A phenylalanine, lying beside two helical glycines that have no side chains to cover their backbone, is the most distinctive residue of this site on an ADP-ribosylglycohydrolase family protein from Bacillales. A 71-residue minibinder meets the site with two helices. Every structure and binding outcome described here is computed, and none is measured.

Target sequence: MLYTEPDFIKRVGVIKAYTEITHAHPRAIVGSIICIELLLGLYHDHSLQKSLQDIYQAFQENYRENHPYIREIVHFERIFSDDFFNIERSEILSGGYVVHTLEAAIWSFGNSSTFRDAIIKSVNLGADTDTVASITGSLAGMYFKMDEIPEGWLNQIAVKEEVDIIINAFDQCCSDIAVKNA

Starting binder: SSRRERIERIADIAAEVFEEARRRFPDNPFALIEAAGQIGSIMAPAASRDDDDEVDYDEVRREMREVLERL

Backbone model:
Amino acid sequence: MLYTEPDFIKRVGVIKAYTEITHAHPRAIVGSIICIELLLGLYHDHSLQKSLQDIYQAFQENYRENHPYIREIVHFERIFSDDFFNIERSEILSGGYVVHTLEAAIWSFGNSSTFRDAIIKSVNLGADTDTVASITGSLAGMYFKMDEIPEGWLNQIAVKEEVDIIINAFDQCCSDIAVKNA
Amino acid sequence: SSRRERIERIADIAAEVFEEARRRFPDNPFALIEAAGQIGSIMAPAASRDDDDEVDYDEVRREMREVLERL
């Protein structure tokens, strides 16, 4: 099960395999890793800031400087900044580019105290916002619904379903990577 | 004003449906994440309608509730 697998490299292997069914670009794979690892951190009752710090540290500890994932995570560097949630709304882009979509979703969720507030913020960013709102909804849904994890959940959850939720949210974002890189 | 009111009304519906999902699936966090994500993806187009196009809030509610029926 992905949420009980303690080895980051093994979790990445699962995420990569599922993401590559539809999108093989390393930026899309890194975006999926960040989003799914963030959901896992929230699932384990970590704060958003701790989850982001742990993700960045895991990349630095497990990949050498020239690895494609180290090169690609640089594009997402704003979300790992201590000041990210203080950035003005006008500086948050929300188009179909995977980096902007993930930034917009994390920013909207991180500045919110309720599910309703998170969704409102995501929609108010103004561009093609259905993917942003979907990812924001998933993050906020995970965070605002869980006070305690029922004992039986850990034994019943399939890895495929968890990854499919994120991959489906990213399908549109990944199609826009080629446009941005051209 | 009109856009703000539209977004707030749709957000009320989204929160209502999310609370219903919590009651229906208290032991399944991934069903709730799926529902929450799909609720968000339904809200965004309904909220960003241009002009004075009338939003059918009963249709929005129905569409969001259909997410729960598919889980």

That phenylalanine is Phe115, and the glycines are Gly137 and Gly141. Mutations are always in the binder. Residues numbered above 71 belong to the target, and lower numbers belong to the binder unless marked otherwise.

## Arg3 to Leu and Ser48 to Leu

In the modelled complex, the design with Arg3 to Leu and Ser48 to Leu binds about as favorably as the starting binder, which remains the running best. Loop residue Leu48 packs against Val123 and Thr129, but Leu3 gives up the arginine's hydrogen bond to Asn124. The two effects may cancel.

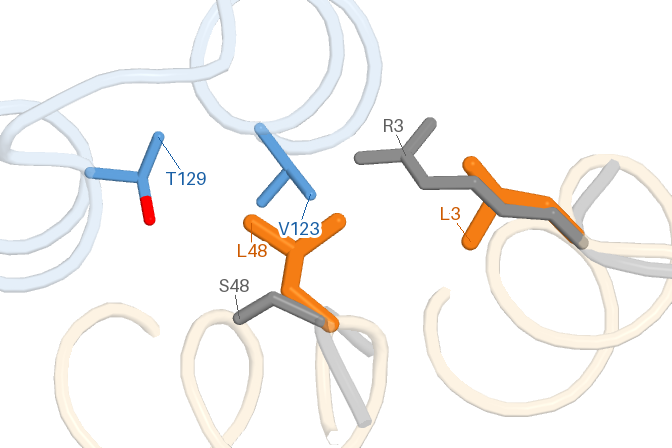
Arg3 to Leu and Ser48 to Leu with Val123 and Thr129, showing old side chains in gray, new ones in orange and target residues in blue. The close-ups each come from a single predicted structure, whose polar contacts are dashed; the discussion ignores those that don't recur across predictions.

## Ala36 to Phe

With Ala36 to Phe, predicted affinity decreases. This helix 2 alanine rests on Phe115 and Gly137, whereas the mutant cannot be placed reliably. An aromatic ring probably has no room so near the target's backbone.

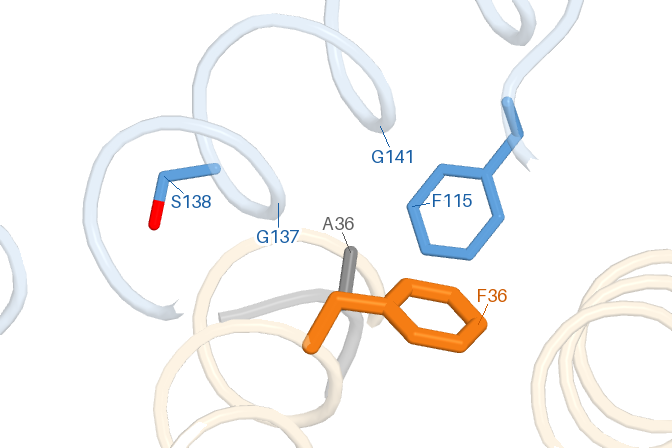
Ala36 to Phe, with target Phe115, Gly137 and Gly141.

## Arg4 to Gln and Pro26 to Arg

After Arg4 to Gln and Pro26 to Arg, the binder is predicted to hold the target more tightly, and both mutations are carried forward. Neither original residue has a steady contact. Gln4, in helix 1, now grazes Ile120 and Asn124, and loop residue Arg26 brushes Met146, while Ala36 loses Gly137. Such light contacts do not clearly explain the gain, and neither mutation can be credited alone.

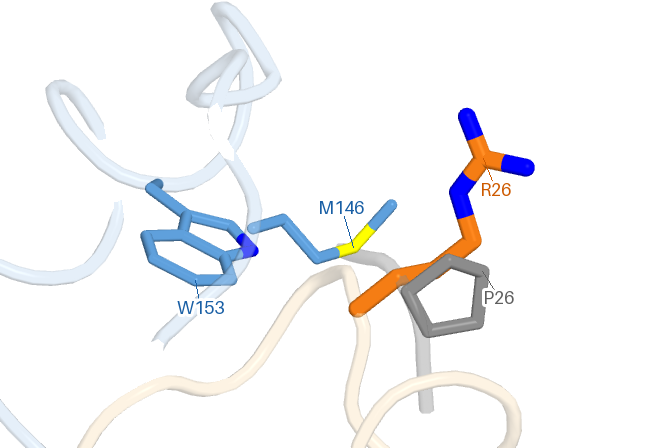
Pro26 to Arg, with target Met146 and Trp153.

## Met43 to Val

The binder bearing Met43 to Val outperforms the running best in the prediction and replaces it. Valine keeps helix 2 against Ile119 and Val123 but no longer reaches Ile120. Ser41, Ala44 and Pro45 gain packing on Ser134, Val123 and Asp130, respectively, while helix 1 loses some contact with Arg116 and Ile120. The shorter hydrophobic side chain may let helix 2 settle closer.

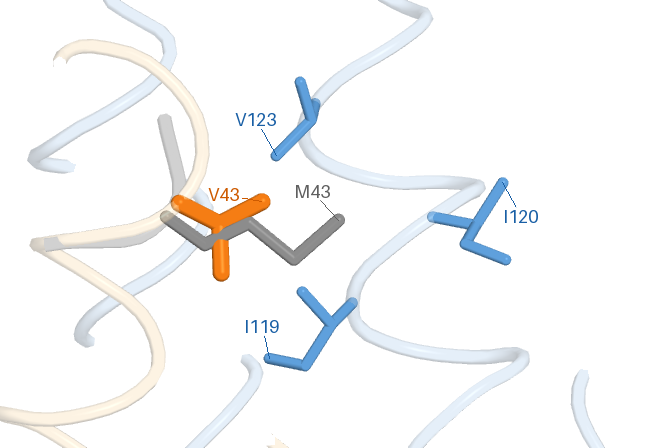
Met43 to Val, with target Ile119, Ile120 and Val123.

## Ala11 to Leu

Ala11 to Leu is computed to be strongly destabilizing for binding. The helix 1 alanine lies against Ile120, and with leucine no dependable arrangement emerges. The neighborhood is hydrophobic but apparently too cramped for the larger group.

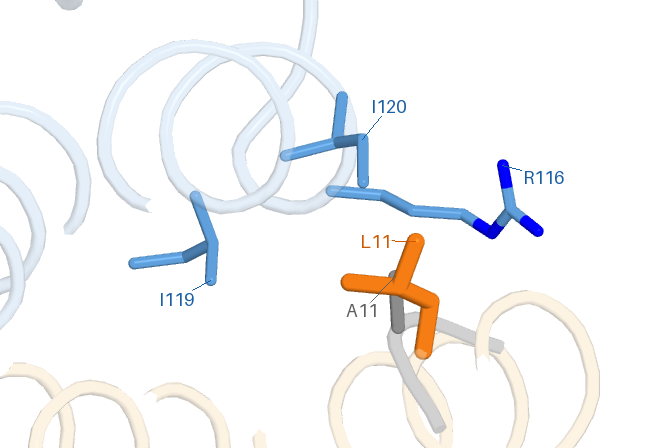
Ala11 to Leu, with target Arg116, Ile119 and Ile120.

## Ala14 to Val

For Ala14 to Val, the predicted result is much poorer binding. Alanine only skims Phe115, while valine packs against it and Ile119. However, Arg22 and Asp27 lose hydrogen bonds to Phe144 and Trp153, and Arg26 leaves Met146. The branched side chain may wedge helix 1 out of position.

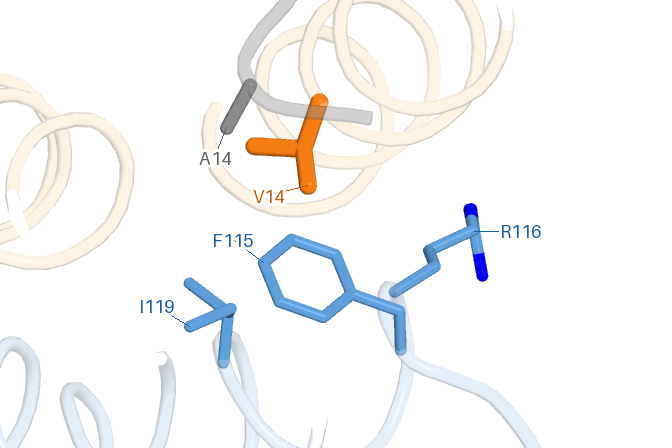
Ala14 to Val, with target Phe115, Arg116 and Ile119.

## Glu8 to Asp

In the modelled complex, the Glu8 to Asp design binds less favorably than the running best. Glutamate makes only glancing contact with Arg116 and Ile120, whereas aspartate forms a salt bridge and a backbone hydrogen bond with Arg116. Helix 1 gains packing, but Gln4 loses its bond to Asn124, and Ser41 and Val43 lose Ser134 and Val123. The shorter acid may draw helix 1 inward at the expense of helix 2.

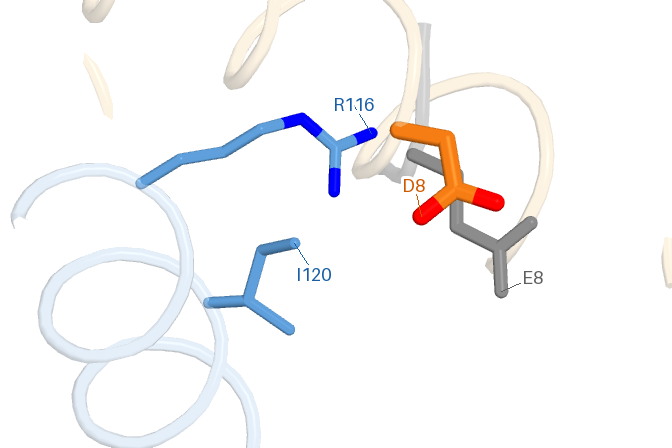
Glu8 to Asp, with target Arg116 and Ile120.

## Phe18 to Leu

With Phe18 to Leu, predicted affinity is maintained, and the running best stands. Leucine keeps this helix 1 position on Phe115 but lacks the ring's reach to Gly141 and Phe144. New interactions, including a salt bridge from Glu19 to Lys145, may offset this and other losses around the following loop.

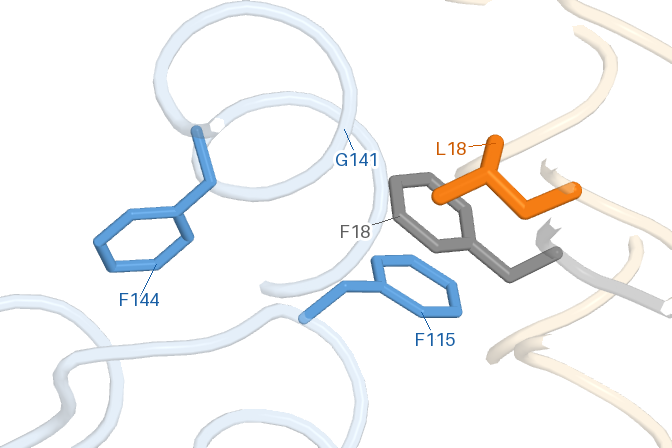
Phe18 to Leu, with target Phe115, Gly141 and Phe144.

## Ile33 to Ala

After Ile33 to Ala, the binder is expected to grip the target more tightly, and it becomes the running best. Alanine retains the packing on Ser138 and Met142 and adds a backbone hydrogen bond to Ser138. Pro29 gains Met142 and Lys145, and Phe30 exchanges Ile165 for target Leu40. Removing bulk plausibly lets the start of helix 2 sit deeper.

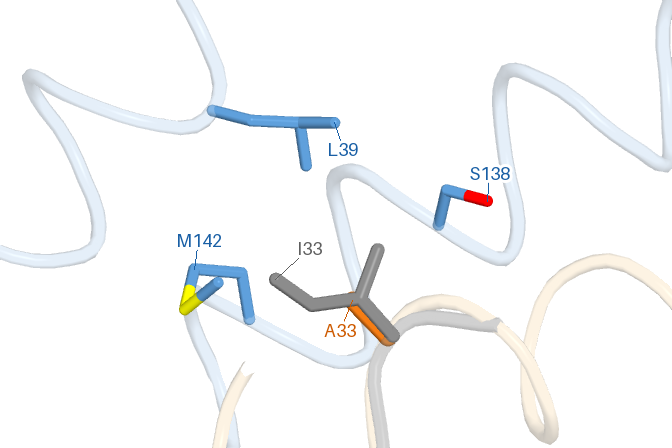
Ile33 to Ala, with target Leu39, Ser138 and Met142.

## Asp52 to Ser

The binder bearing Asp52 to Ser is predicted to perform like the running best and is not retained. Neither residue at this loop position steadily touches the target, so the charge probably matters little.

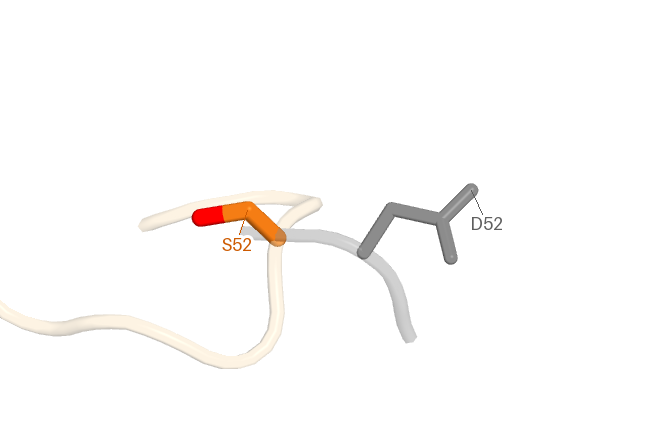
Asp52 to Ser, with no target residue near enough to draw.

## Gly40 to Ser

Gly40 to Ser is computed to be neutral for binding, and glycine stays. Serine turns faint helix 2 contacts with Ile119 and Ala133 into packing, but the cost of burying a hydroxyl may cancel any benefit.

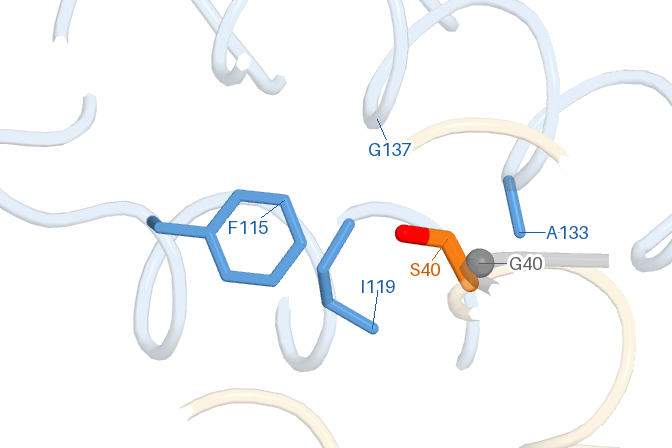
Gly40 to Ser, with target Phe115, Ile119, Ala133 and Gly137.

## Ala33 to Ile and Ser41 to Asp

For Ala33 to Ile with Ser41 to Asp, the predicted result is much poorer binding. Isoleucine reaches Ile165 but forfeits the backbone hydrogen bond to Ser138. Asp41 hardly meets Asp130 and Ser134, where serine packs, and its charge may be repelled by Asp130. The earlier comparison at position 33 suggests that isoleucine contributes, but the share of Asp41 is not isolated.

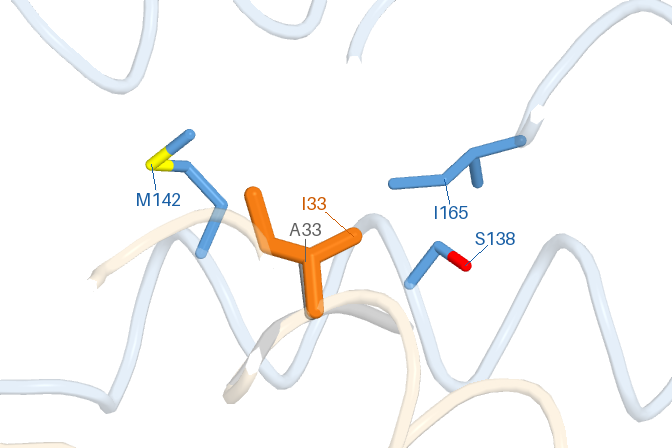
Ala33 to Ile, with target Ser138, Met142 and Ile165.

## Ala11 to Lys and Ala44 to Met

In the modelled complex, the design with Ala11 to Lys and Ala44 to Met binds far less favorably than the running best. The alanines sit against Ile120 and Val123, and the mutant finds no convincing position. Either long side chain could obstruct the close approach of its helix.

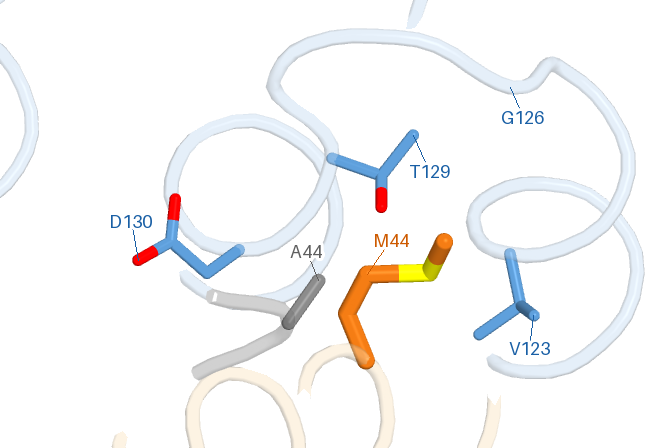
Ala44 to Met, with target Val123, Thr129 and Asp130.

## Phe30 to Val and Ala33 to Tyr

With Phe30 to Val and Ala33 to Tyr, predicted affinity falls sharply. Phe30 nestles among target Tyr3, Leu40, Tyr43 and Met142, whereas Val30 lies against Ile157, Glu161 and Glu162. Tyr33 keeps alanine's contacts and adds target Leu39 and a bond to the Glu162 backbone, but Pro29 loses Met142. Lost aromatic packing, added bulk or both may displace this end of helix 2.

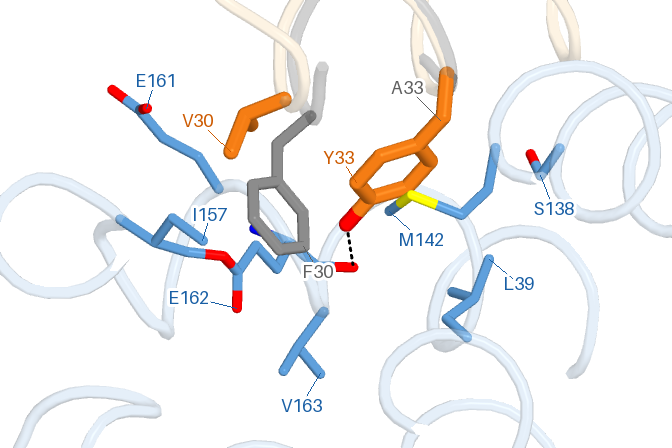
Phe30 to Val and Ala33 to Tyr, with target Leu39, Ser138, Met142, Ile157 and Glu162.

## Ala11 to Leu and Glu19 to Val

After Ala11 to Leu and Glu19 to Val, the binder is predicted to hold the target far more loosely. Leu11 extends beyond Ile120 to Arg116 and Ile119, and Glu8 bonds to Arg116, but Gln4, Ile7 and Ser41 lose contacts. Position 19 has no steady partner before or after. Since Leu11 alone is also strongly unfavorable, crowding there is the likelier cause.

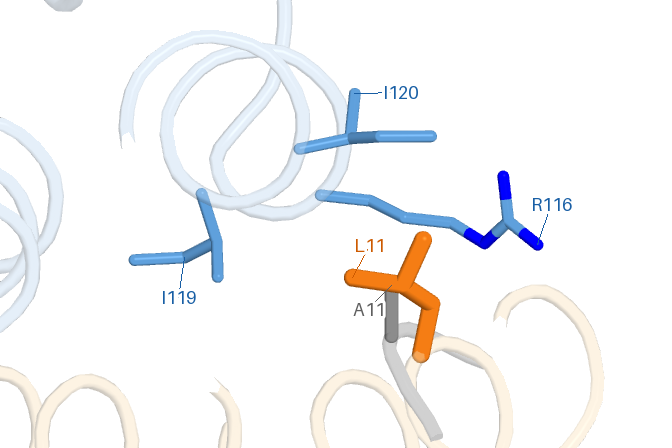
Ala11 to Leu, with target Arg116, Ile119 and Ile120.

## Asp51 to Leu

The binder bearing Asp51 to Leu roughly matches the running best in the prediction and is set aside. This loop position makes no lasting contact in either form. Added packing elsewhere, of Asp27 on Trp153 and Pro29 on Ile149, brings no evident benefit.

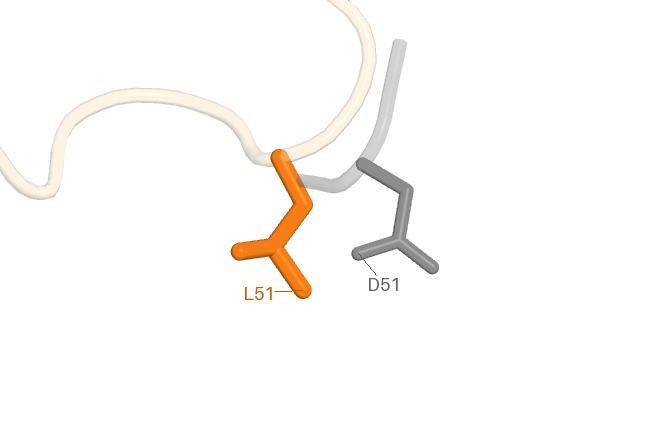
Asp51 to Leu, with no target residue near enough to draw.

## Gly40 to Ala

Gly40 to Ala is computed to be neutral for binding, so glycine again stays. Like serine, alanine packs against Ile119 and Ala133, which glycine only grazes. Their similar outcomes suggest that the hydroxyl matters little and that this space accepts a small side chain without rewarding it.

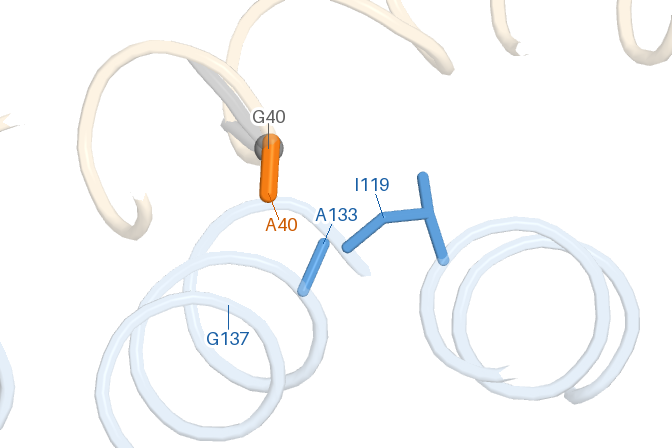
Gly40 to Ala, with target Ile119, Ala133 and Gly137.

## Asp12 to Ser

Asp12 to Ser leaves predicted binding essentially unaffected and is not adopted. A hydrogen bond replaces this helix 1 residue's salt bridge to Arg116, and Glu8 gains a backbone hydrogen bond to the same arginine. A neutral polar partner seems sufficient.

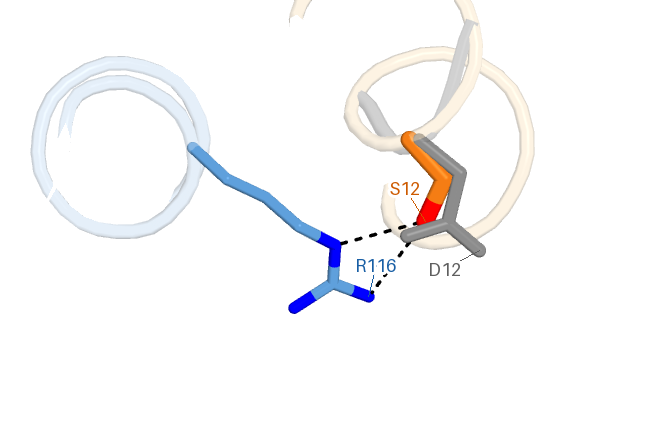
Asp12 to Ser, with target Arg116.

## What the predictions favor

The best design overall carries Arg4 to Gln, Pro26 to Arg, Ile33 to Ala and Met43 to Val. Its predicted binding is far better than that of the starting binder, and its interface is modelled with confidence.

Final binder: SSRQERIERIADIAAEVFEEARRRFRDNPFALAEAAGQIGSIVAPAASRDDDDEVDYDEVRREMREVLERL

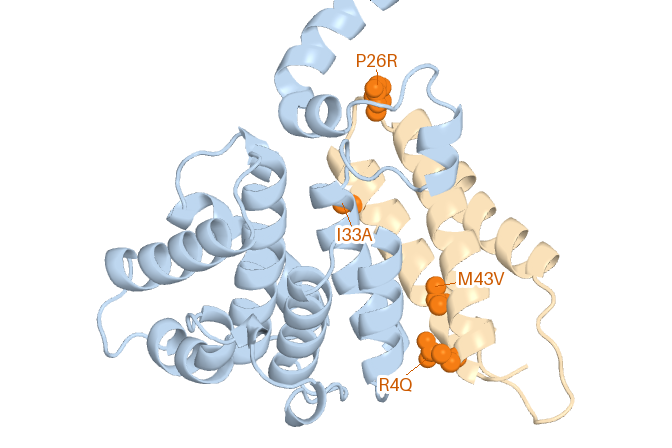
The final complex, with the target in pale blue, the binder in pale orange and the mutated side chains as orange spheres.

The predictions favor helices that lie close to the target on compact side chains: Ala11 on Ile120, Ala14 and Ala36 by Phe115, Ala33 on Ser138 and Met142, and Val43 on Ile119 and Val123. Larger hydrophobic groups suit position 18, where phenylalanine and leucine serve similarly, and position 30, whose ring meets target Tyr3, Leu40 and Tyr43. Phe30, Ser41 and Ala44 appear worth keeping, although each is changed only alongside another mutation.

Polar contacts flank this core, with Gln4 at Asn124, aspartate or serine at position 12 by Arg116, and Arg22 at the backbone of Phe144 to Met146. Position 40 accepts glycine, alanine or serine, and loop positions 51 and 52 tolerate the mutations tried. The predictions disfavor added bulk at positions 11, 14, 33 and 36, a shorter acid at position 8, and possibly an acid beside Asp130. A new local contact appears to offer little when it unseats the rest of the binder.